Engineering an antibody Fv against an Asp23/Gls24 family stress protein

Target, a bacterial Asp23/Gls24 family envelope stress response protein: MKGEVNVDISPNVIVSIASKAAMEVKGVYGLETPSNVSFLRRPQPHGVKVGISDNKIRLEIYIIAEEGFYLPEVGLNLQEHIKEEVERTTGMNVERVDVYIQGIHFSKSEEVEE

Starting antibody Fv: VH: QVQLQQSGPELVRPGVSVKISCKGSGYTFTDHIIHWVKQSHAESLEWIGVILPKRGTTNYNQKFKDKATMTVDISSSTAYLELARLTSEDSAIYYCARPMSKSSGGSYWGQGTLVTVSS VL: DIVMTQTPKFLLVSAGDKVTITCKASQSVGSYITWYQQKPGQSPKLLIYYASKRFTGVPDRFTGSGYGTDFTFTISTVQAEDLAVYFCQQYSTVTVTFGGGTKVEIK

Backbone model:
Amino acid sequence: MKGEVNVDISPNVIVSIASKAAMEVKGVYGLETPSNVSFLRRPQPHGVKVGISDNKIRLEIYIIAEEGFYLPEVGLNLQEHIKEEVERTTGMNVERVDVYIQGIHFSKSEEVEE
Amino acid sequence: QVQLQQSGPELVRPGVSVKISCKGSGYTFTDHIIHWVKQSHAESLEWIGVILPKRGTTNYNQKFKDKATMTVDISSSTAYLELARLTSEDSAIYYCARPMSKSSGGSYWGQGTLVTVSS
Amino acid sequence: DIVMTQTPKFLLVSAGDKVTITCKASQSVGSYITWYQQKPGQSPKLLIYYASKRFTGVPDRFTGSGYGTDFTFTISTVQAEDLAVYFCQQYSTVTVTFGGGTKVEIK
Repeated sequence: MKGEVNVDISPNVIVSIASKAAMEVKGVYGLETPSNVSFLRRPQPHGVKVGISDNKIRLEIYIIAEEGFYLPEVGLNLQEHIKEEVERTTGMNVERVDVYIQGIHFSKSEEVEE
Repeated sequence: QVQLQQSGPELVRPGVSVKISCKGSGYTFTDHIIHWVKQSHAESLEWIGVILPKRGTTNYNQKFKDKATMTVDISSSTAYLELARLTSEDSAIYYCARPMSKSSGGSYWGQGTLVTVSS
Repeated sequence: DIVMTQTPKFLLVSAGDKVTITCKASQSVGSYITWYQQKPGQSPKLLIYYASKRFTGVPDRFTGSGYGTDFTFTISTVQAEDLAVYFCQQYSTVTVTFGGGTKVEIK
């Protein structure tokens, strides 16, 4: 049978892959659900929203960044790495990864260099 | 030691395209993002977008999504900005810029490329 | 996008005067504000980053302050060579936005 095989990938699987990929990026302290979602008490993975339409994935990633990193670069690294890992693992096309920096984690006494 | 050397001025007619280059030296080109910035007047800086050279990942200002195309050539350590369907509104100085470090928030800037669209 | 509202648009001052420029962000940017100086015919040059940190070699007369949405840049005793356009820039998100610039002219 050489026909196309469509596998329905659970959004929760996609969230798990994206969450792990996000935490691998330098400058990411953690993931955080937006405040407008935090009171919903759903089994939503914190910090990741998934939309699937026309066999394409759209992701929204909400992070707490580590202080002392250049945030536009952290964002771009997140976009690239998450897209790569989700596409590699699921075989699905990731149309868009939007990154939102919700806050900054400060390390006491840490001196920020170059 | 870090230098961003841009291509020379362009004088073009409306409706054509132009491609500006930005050659990076003194650092590992694939390790750093490149911003593109438009300066229409002395008091007007607009962010066009950013490119990560390693795989060509881009993020554009929505304003420029249909105007600008950012690419890189890793083998020559050169970033490119292509501007399509030029009008007089596109006359500006265009800069490339690379962040200085993970902490400073500032950038190294190219010398700028003047694009003049004459009618 | 985060809108950076910079005021005033221009200042005409005498050498020795204090210059104060403000930027207001449409949402909190923490301390992620950079101030650039651009002299005529030159590329922008970094003066202040992280709201208040002077870049190496920048004279003490240049200072920055603020947090969140309201930021101030000050030249305590302006000198003739400070004739330039000054820009704030936020880098607190994946996008970058600039203030509208302040032209400083010296009488």

The site comprises a loop from Glu67 to Tyr70, the following helix with Leu71, Leu76 and several glutamates, and nearby strands bearing Val99, Ile101 and Ile104. Antibody residues are prefixed H: (heavy) or L: (light) and numbered sequentially along each chain; target residues have no prefix. Every structure and outcome here is a prediction, with nothing measured experimentally. Each design is compared with its parent, the best sequence up to that point.

1. L:Tyr50→Ile + L:Tyr91→Arg is predicted to impair binding. In CDR-L2, isoleucine cannot make the hydrogen bond that tyrosine gave Glu67. In CDR-L3, arginine keeps the old ring's contact with Tyr70 but loses Pro72. H:Lys102 also leaves Phe69. New contacts, from H:Thr57 to Gln79 and from L:Tyr32 to the Gly68 backbone, apparently do not compensate. The starting antibody remains the parent.

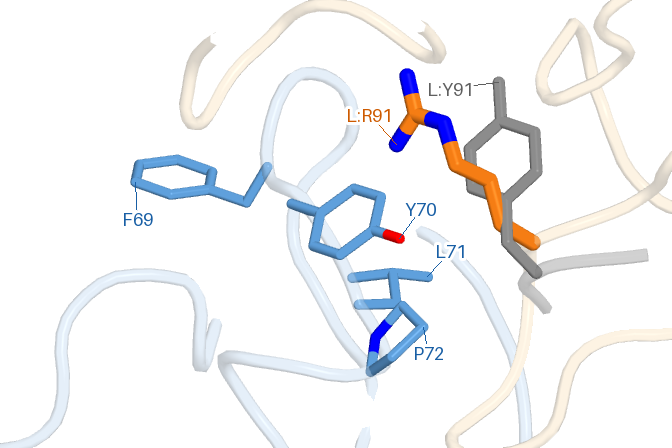
L:Tyr91→Arg beside Tyr70 and Pro72, with the old side chain gray, the new one orange and target residues blue. Only one of the repeated predictions is pictured each time, with dashes for its possible hydrogen bonds; only those that persist from model to model count as bonds in the text.

2. H:Pro99→Glu + L:Tyr32→Phe comes out far behind in the prediction and is discarded. No reliable bound structure emerges. In the parent, the CDR-H3 proline rests against Tyr70, while the CDR-L1 tyrosine covers Leu71 and Ile104. Phenylalanine preserves the ring, so a carboxylate facing this acidic site is the likelier cause, although the lost hydroxyl may also matter.

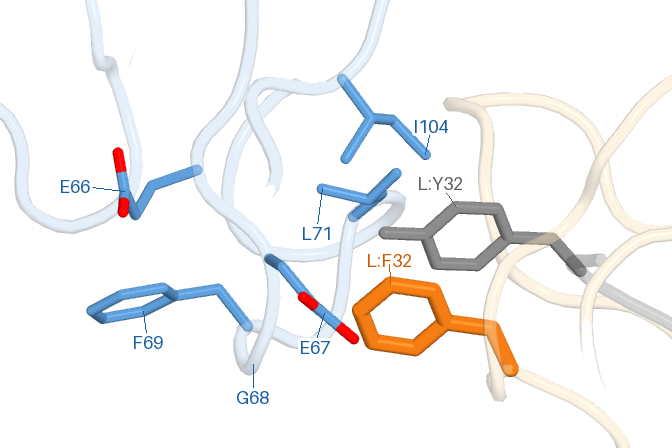
L:Tyr32→Phe with Gly68, Phe69, Leu71 and Ile104.

3. H:Ser103→Met + H:Gly105→Phe + L:Tyr50→Arg is computed to be unfavorable. In CDR-H3, methionine settles against Gly68, which serine only grazed, while phenylalanine, like glycine, scarcely reaches Tyr70. Arginine replaces the hydrogen bond to Glu67 with a salt bridge. These changes look attractive, but H:Ile33 loses Leu76, perhaps because the added bulk shifts the fit. The parent stays.

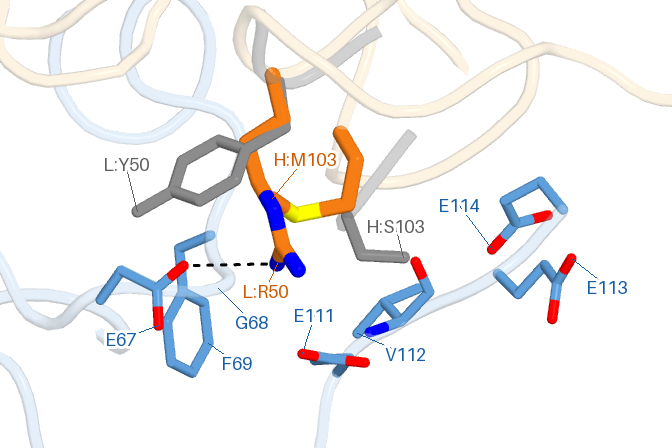
H:Ser103→Met + L:Tyr50→Arg near Glu67, Gly68 and Phe69.

4. H:Ile33→Glu is predicted to impair binding severely, leaving no dependable model of the complex. This CDR-H1 isoleucine fits against Tyr70, Glu73 and Leu76. Glutamate probably both sacrifices hydrophobic packing and repels Glu73. Isoleucine is retained.

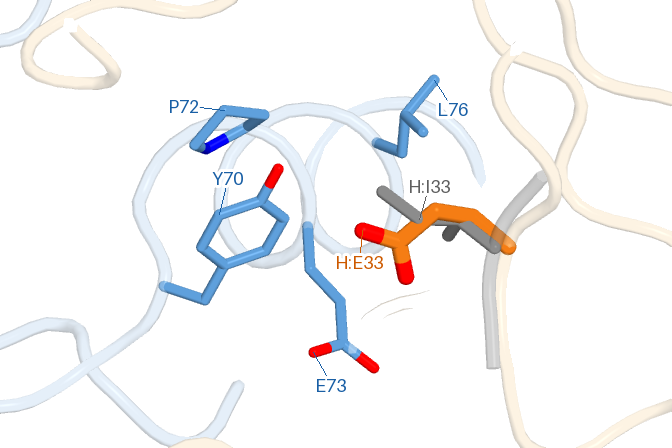
H:Ile33→Glu among Tyr70, Pro72, Glu73 and Leu76.

5. With H:Leu52→Ile + H:Lys102→Val, the design falls far behind in the prediction and is dropped. Its placement on the target is uncertain. The CDR-H2 leucine had contacted Leu76; the CDR-H3 lysine had lain against Phe69 and formed a backbone-to-backbone hydrogen bond with Tyr70. Both replacements branch at the β-carbon, which could disturb these loops, and valine also removes a charge complementary to the site.

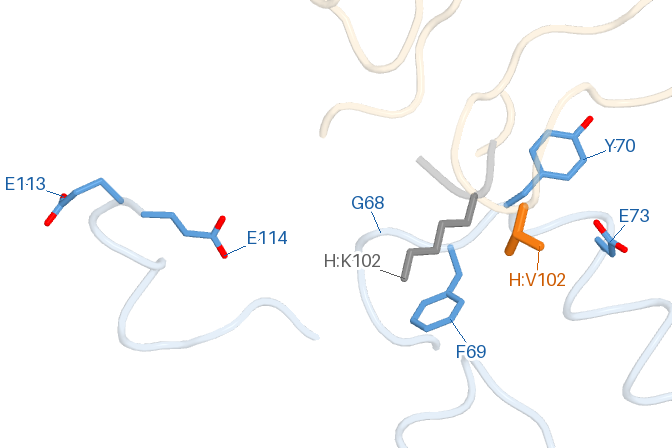
H:Lys102→Val near Phe69, Tyr70 and Glu73.

6. H:Ile33→Tyr + H:Ser103→Lys + H:Gly105→Leu is computed to be strongly unfavorable and gives no trustworthy complex. The small CDR-H3 residues had only brushed Gly68 and Tyr70. Design 3 enlarged both and still docked, so suspicion falls on a tyrosine crowding the space between Tyr70 and Leu76, though it is not tested alone. The parent is unchanged.

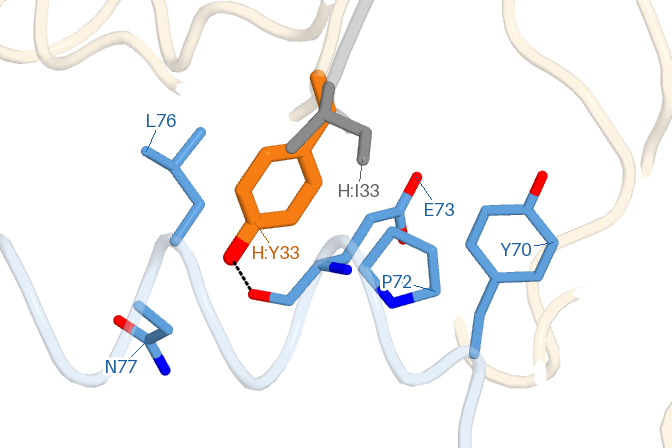
H:Ile33→Tyr with Tyr70, Glu73, Leu76 and Asn77.

7. H:Pro99→Thr + H:Ser104→Lys is predicted to improve binding and becomes the parent. Threonine maintains proline's contact with Tyr70 and may relax the CDR-H3 backbone. Lysine reaches Gly68, where serine had no stable contact, and adds positive charge. H:Thr57 gains Gln79, L:Tyr32 hydrogen-bonds to the Gly68 backbone, and H:Lys102 leaves Phe69. Those same shifts accompany design 1, so they alone cannot explain the gain.

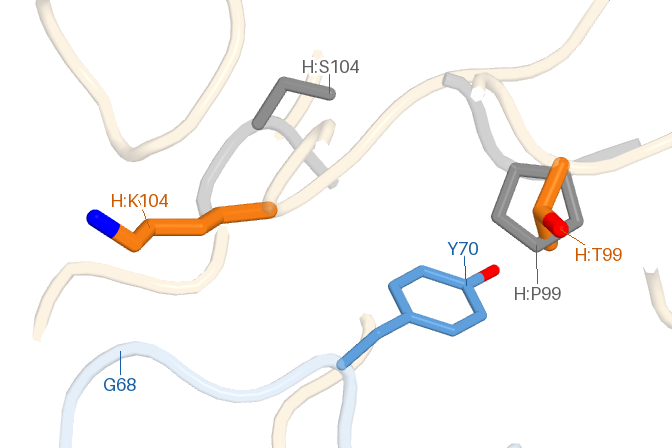
H:Pro99→Thr + H:Ser104→Lys beside Gly68 and Tyr70.

8. H:Ser103→Leu + H:Lys104→Gln leaves predicted binding about the same. Leucine meets Gly68, with which the parent's serine has no lasting contact, while glutamine gives up that residue and merely skims Tyr70. One CDR-H3 contact seems to stand in for another. Neither substitution is kept.

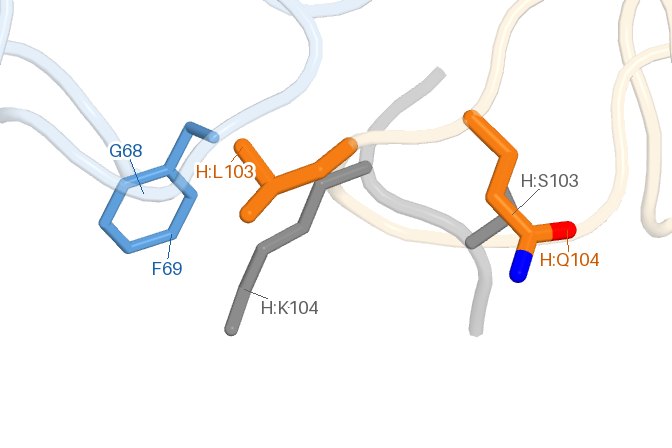
H:Ser103→Leu + H:Lys104→Gln near Gly68 and Phe69, with the old binder overlaid on the new pose.

9. The prediction places H:Leu52→Ile + H:Gly106→Phe + L:Tyr50→Val far behind the parent, which stays. No credible docking is found. Valine cannot reproduce tyrosine's hydrogen bond to Glu67, and phenylalanine may overfill a CDR-H3 position where glycine lay at the edge of Tyr70. Isoleucine again replaces the leucine against Leu76, as in design 5, but neither design isolates its effect.

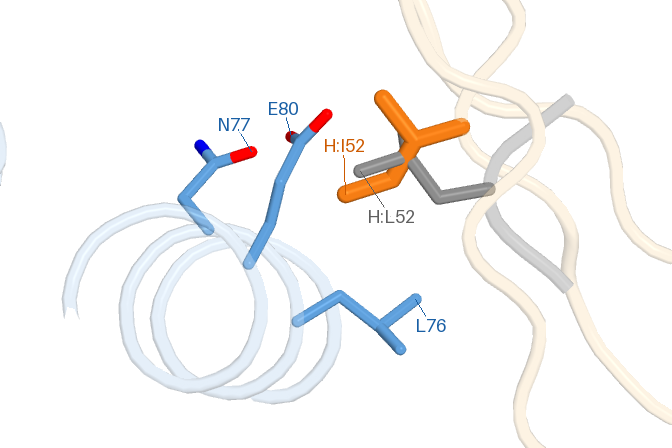
H:Leu52→Ile with Leu76, Asn77 and Glu80.

10. H:Lys104→Met is computed to be roughly neutral and is not adopted. The Gly68 contact disappears, as does a potentially repulsive approach of framework residue H:Lys65 to Arg96. Together with design 8, this suggests that the lysine at H:104 is dispensable, and that H:Thr99 may account for more of the gain in design 7.

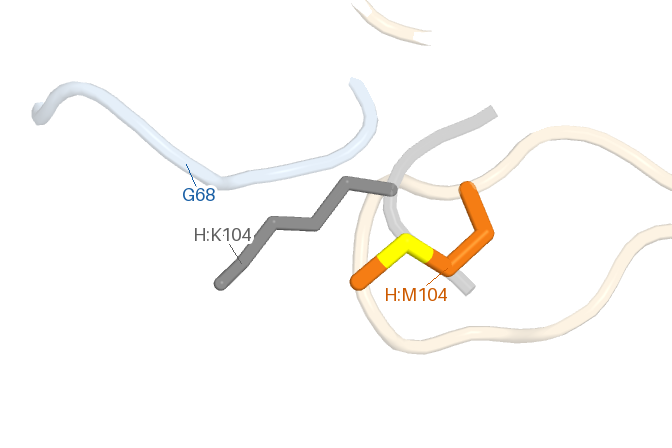
H:Lys104→Met near Gly68.

11. L:Lys53→Arg comes out level in the prediction. Neither side chain at this CDR-L2 position engages the target consistently, and the charge is conserved, so little change is expected. Lysine stays.

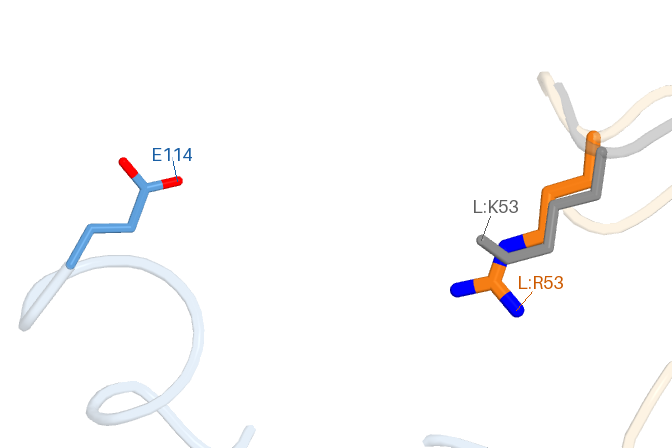
L:Lys53→Arg with Glu114.

12. For H:Leu52→His, predicted binding is essentially unchanged, and the parent is retained. Histidine trades leucine's packing against Leu76 for glancing contacts with Glu73, Leu76 and Asn77. The position evidently tolerates a polar residue, so loss of the Leu76 contact alone is unlikely to explain designs 5 and 9.

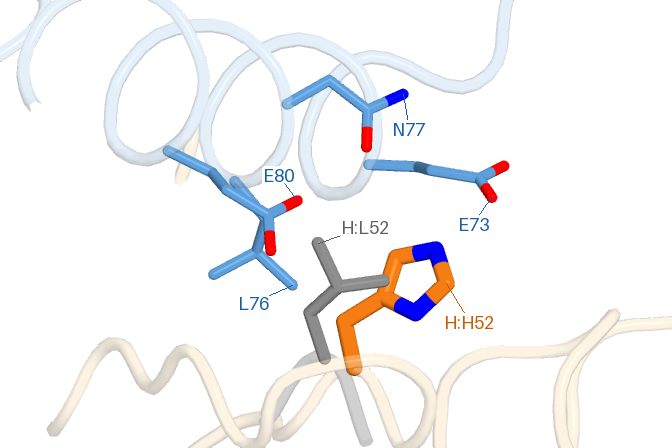
H:Leu52→His among Glu73, Leu76, Asn77 and Glu80.

13. H:Thr99→Trp + H:Gly106→Pro is predicted to impair binding greatly and is set aside. Tryptophan still meets Tyr70, but proline loses glycine's slight contact there. Farther away, H:Thr57 leaves Gln79, L:Val94 leaves Ile101, and L:Tyr32 loses its hydrogen bond to Gly68. Such scattered losses suggest that a bulkier or stiffer CDR-H3 displaces the whole antibody.

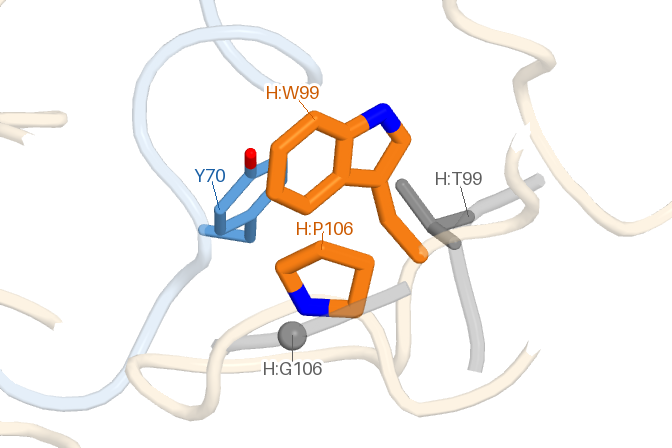
H:Thr99→Trp + H:Gly106→Pro beside Tyr70.

14. H:Leu52→Lys comes out ahead in the prediction and is carried forward. The lysine preserves leucine's contact with Leu76, extends along Glu80 to form a salt bridge, and hydrogen-bonds to Asn77. H:Thr57 loses its own hydrogen bond to Glu80. A long, positively charged side chain appears to suit this boundary between hydrophobic and acidic surface better than leucine or histidine does.

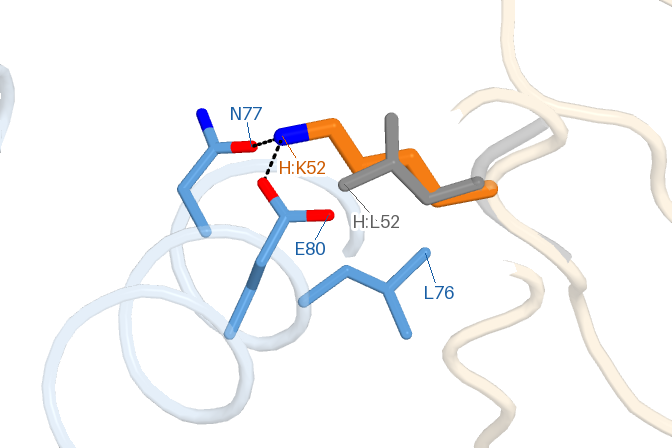
H:Leu52→Lys with Leu76, Asn77 and Glu80.

15. H:Ile33→Leu + H:Met100→Gly + L:Ser92→Gly is computed to be favorable and replaces the parent. Leucine keeps isoleucine's contacts with Tyr70, Glu73 and Leu76. Neither residue at H:100, in CDR-H3, engages the target steadily, and the CDR-L3 glycine, like serine, only grazes Leu71, Ile101 and Ile104. H:Thr57 now lies against Leu76 and Glu80 and regains its hydrogen bond to Glu80, while H:Lys52 leaves Leu76. The substituted residues' own contacts do not explain the gain; the glycines may let the loops settle differently.

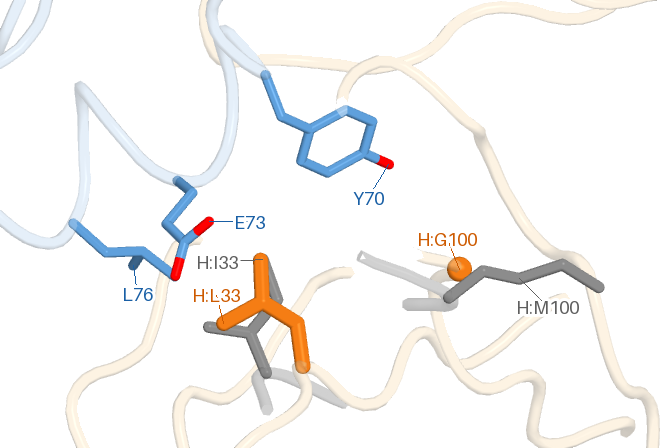
H:Ile33→Leu + H:Met100→Gly near Tyr70, Glu73 and Leu76.

Design 15 is the best overall, far ahead of the start in predicted binding and with a confidently modelled interface. It carries H:Ile33→Leu + H:Leu52→Lys + H:Pro99→Thr + H:Met100→Gly + H:Ser104→Lys + L:Ser92→Gly.

Final sequence: VH: QVQLQQSGPELVRPGVSVKISCKGSGYTFTDHLIHWVKQSHAESLEWIGVIKPKRGTTNYNQKFKDKATMTVDISSSTAYLELARLTSEDSAIYYCARTGSKSKGGSYWGQGTLVTVSS VL: DIVMTQTPKFLLVSAGDKVTITCKASQSVGSYITWYQQKPGQSPKLLIYYASKRFTGVPDRFTGSGYGTDFTFTISTVQAEDLAVYFCQQYGTVTVTFGGGTKVEIK

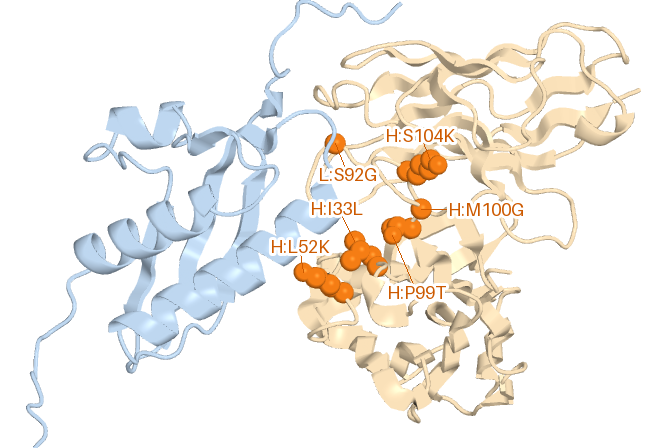
The final complex, with the target pale blue, the antibody pale orange and side chains that differ from the start as orange spheres.

Against this target, the predictions favor a close fit around Tyr70 and Leu76: a medium-sized aliphatic residue at H:33, a compact, uncharged one at H:99, a hydrogen bond from H:His35 to Tyr70, and H:Val50 against Leu76. Along the acidic helix they favor positive charge and hydrogen bonding, with H:Lys52 at Asn77 and Glu80, H:Arg55 at Glu84, and H:Thr57 at Glu80.

In the light chain, the favored designs keep tyrosines at L:32, L:50 and L:91 to engage the Glu67–Pro72 stretch, and L:Val94 against Val99 and Ile101, although these positions are not varied singly. H:104 and L:53 tolerate the replacements tried. The predictions argue most directly against glutamate at H:33. On the weaker evidence of combined substitutions, they also discourage glutamate at H:99, large rings at H:33 or H:99, isoleucine at H:52, and replacing the glycines at H:105 and H:106.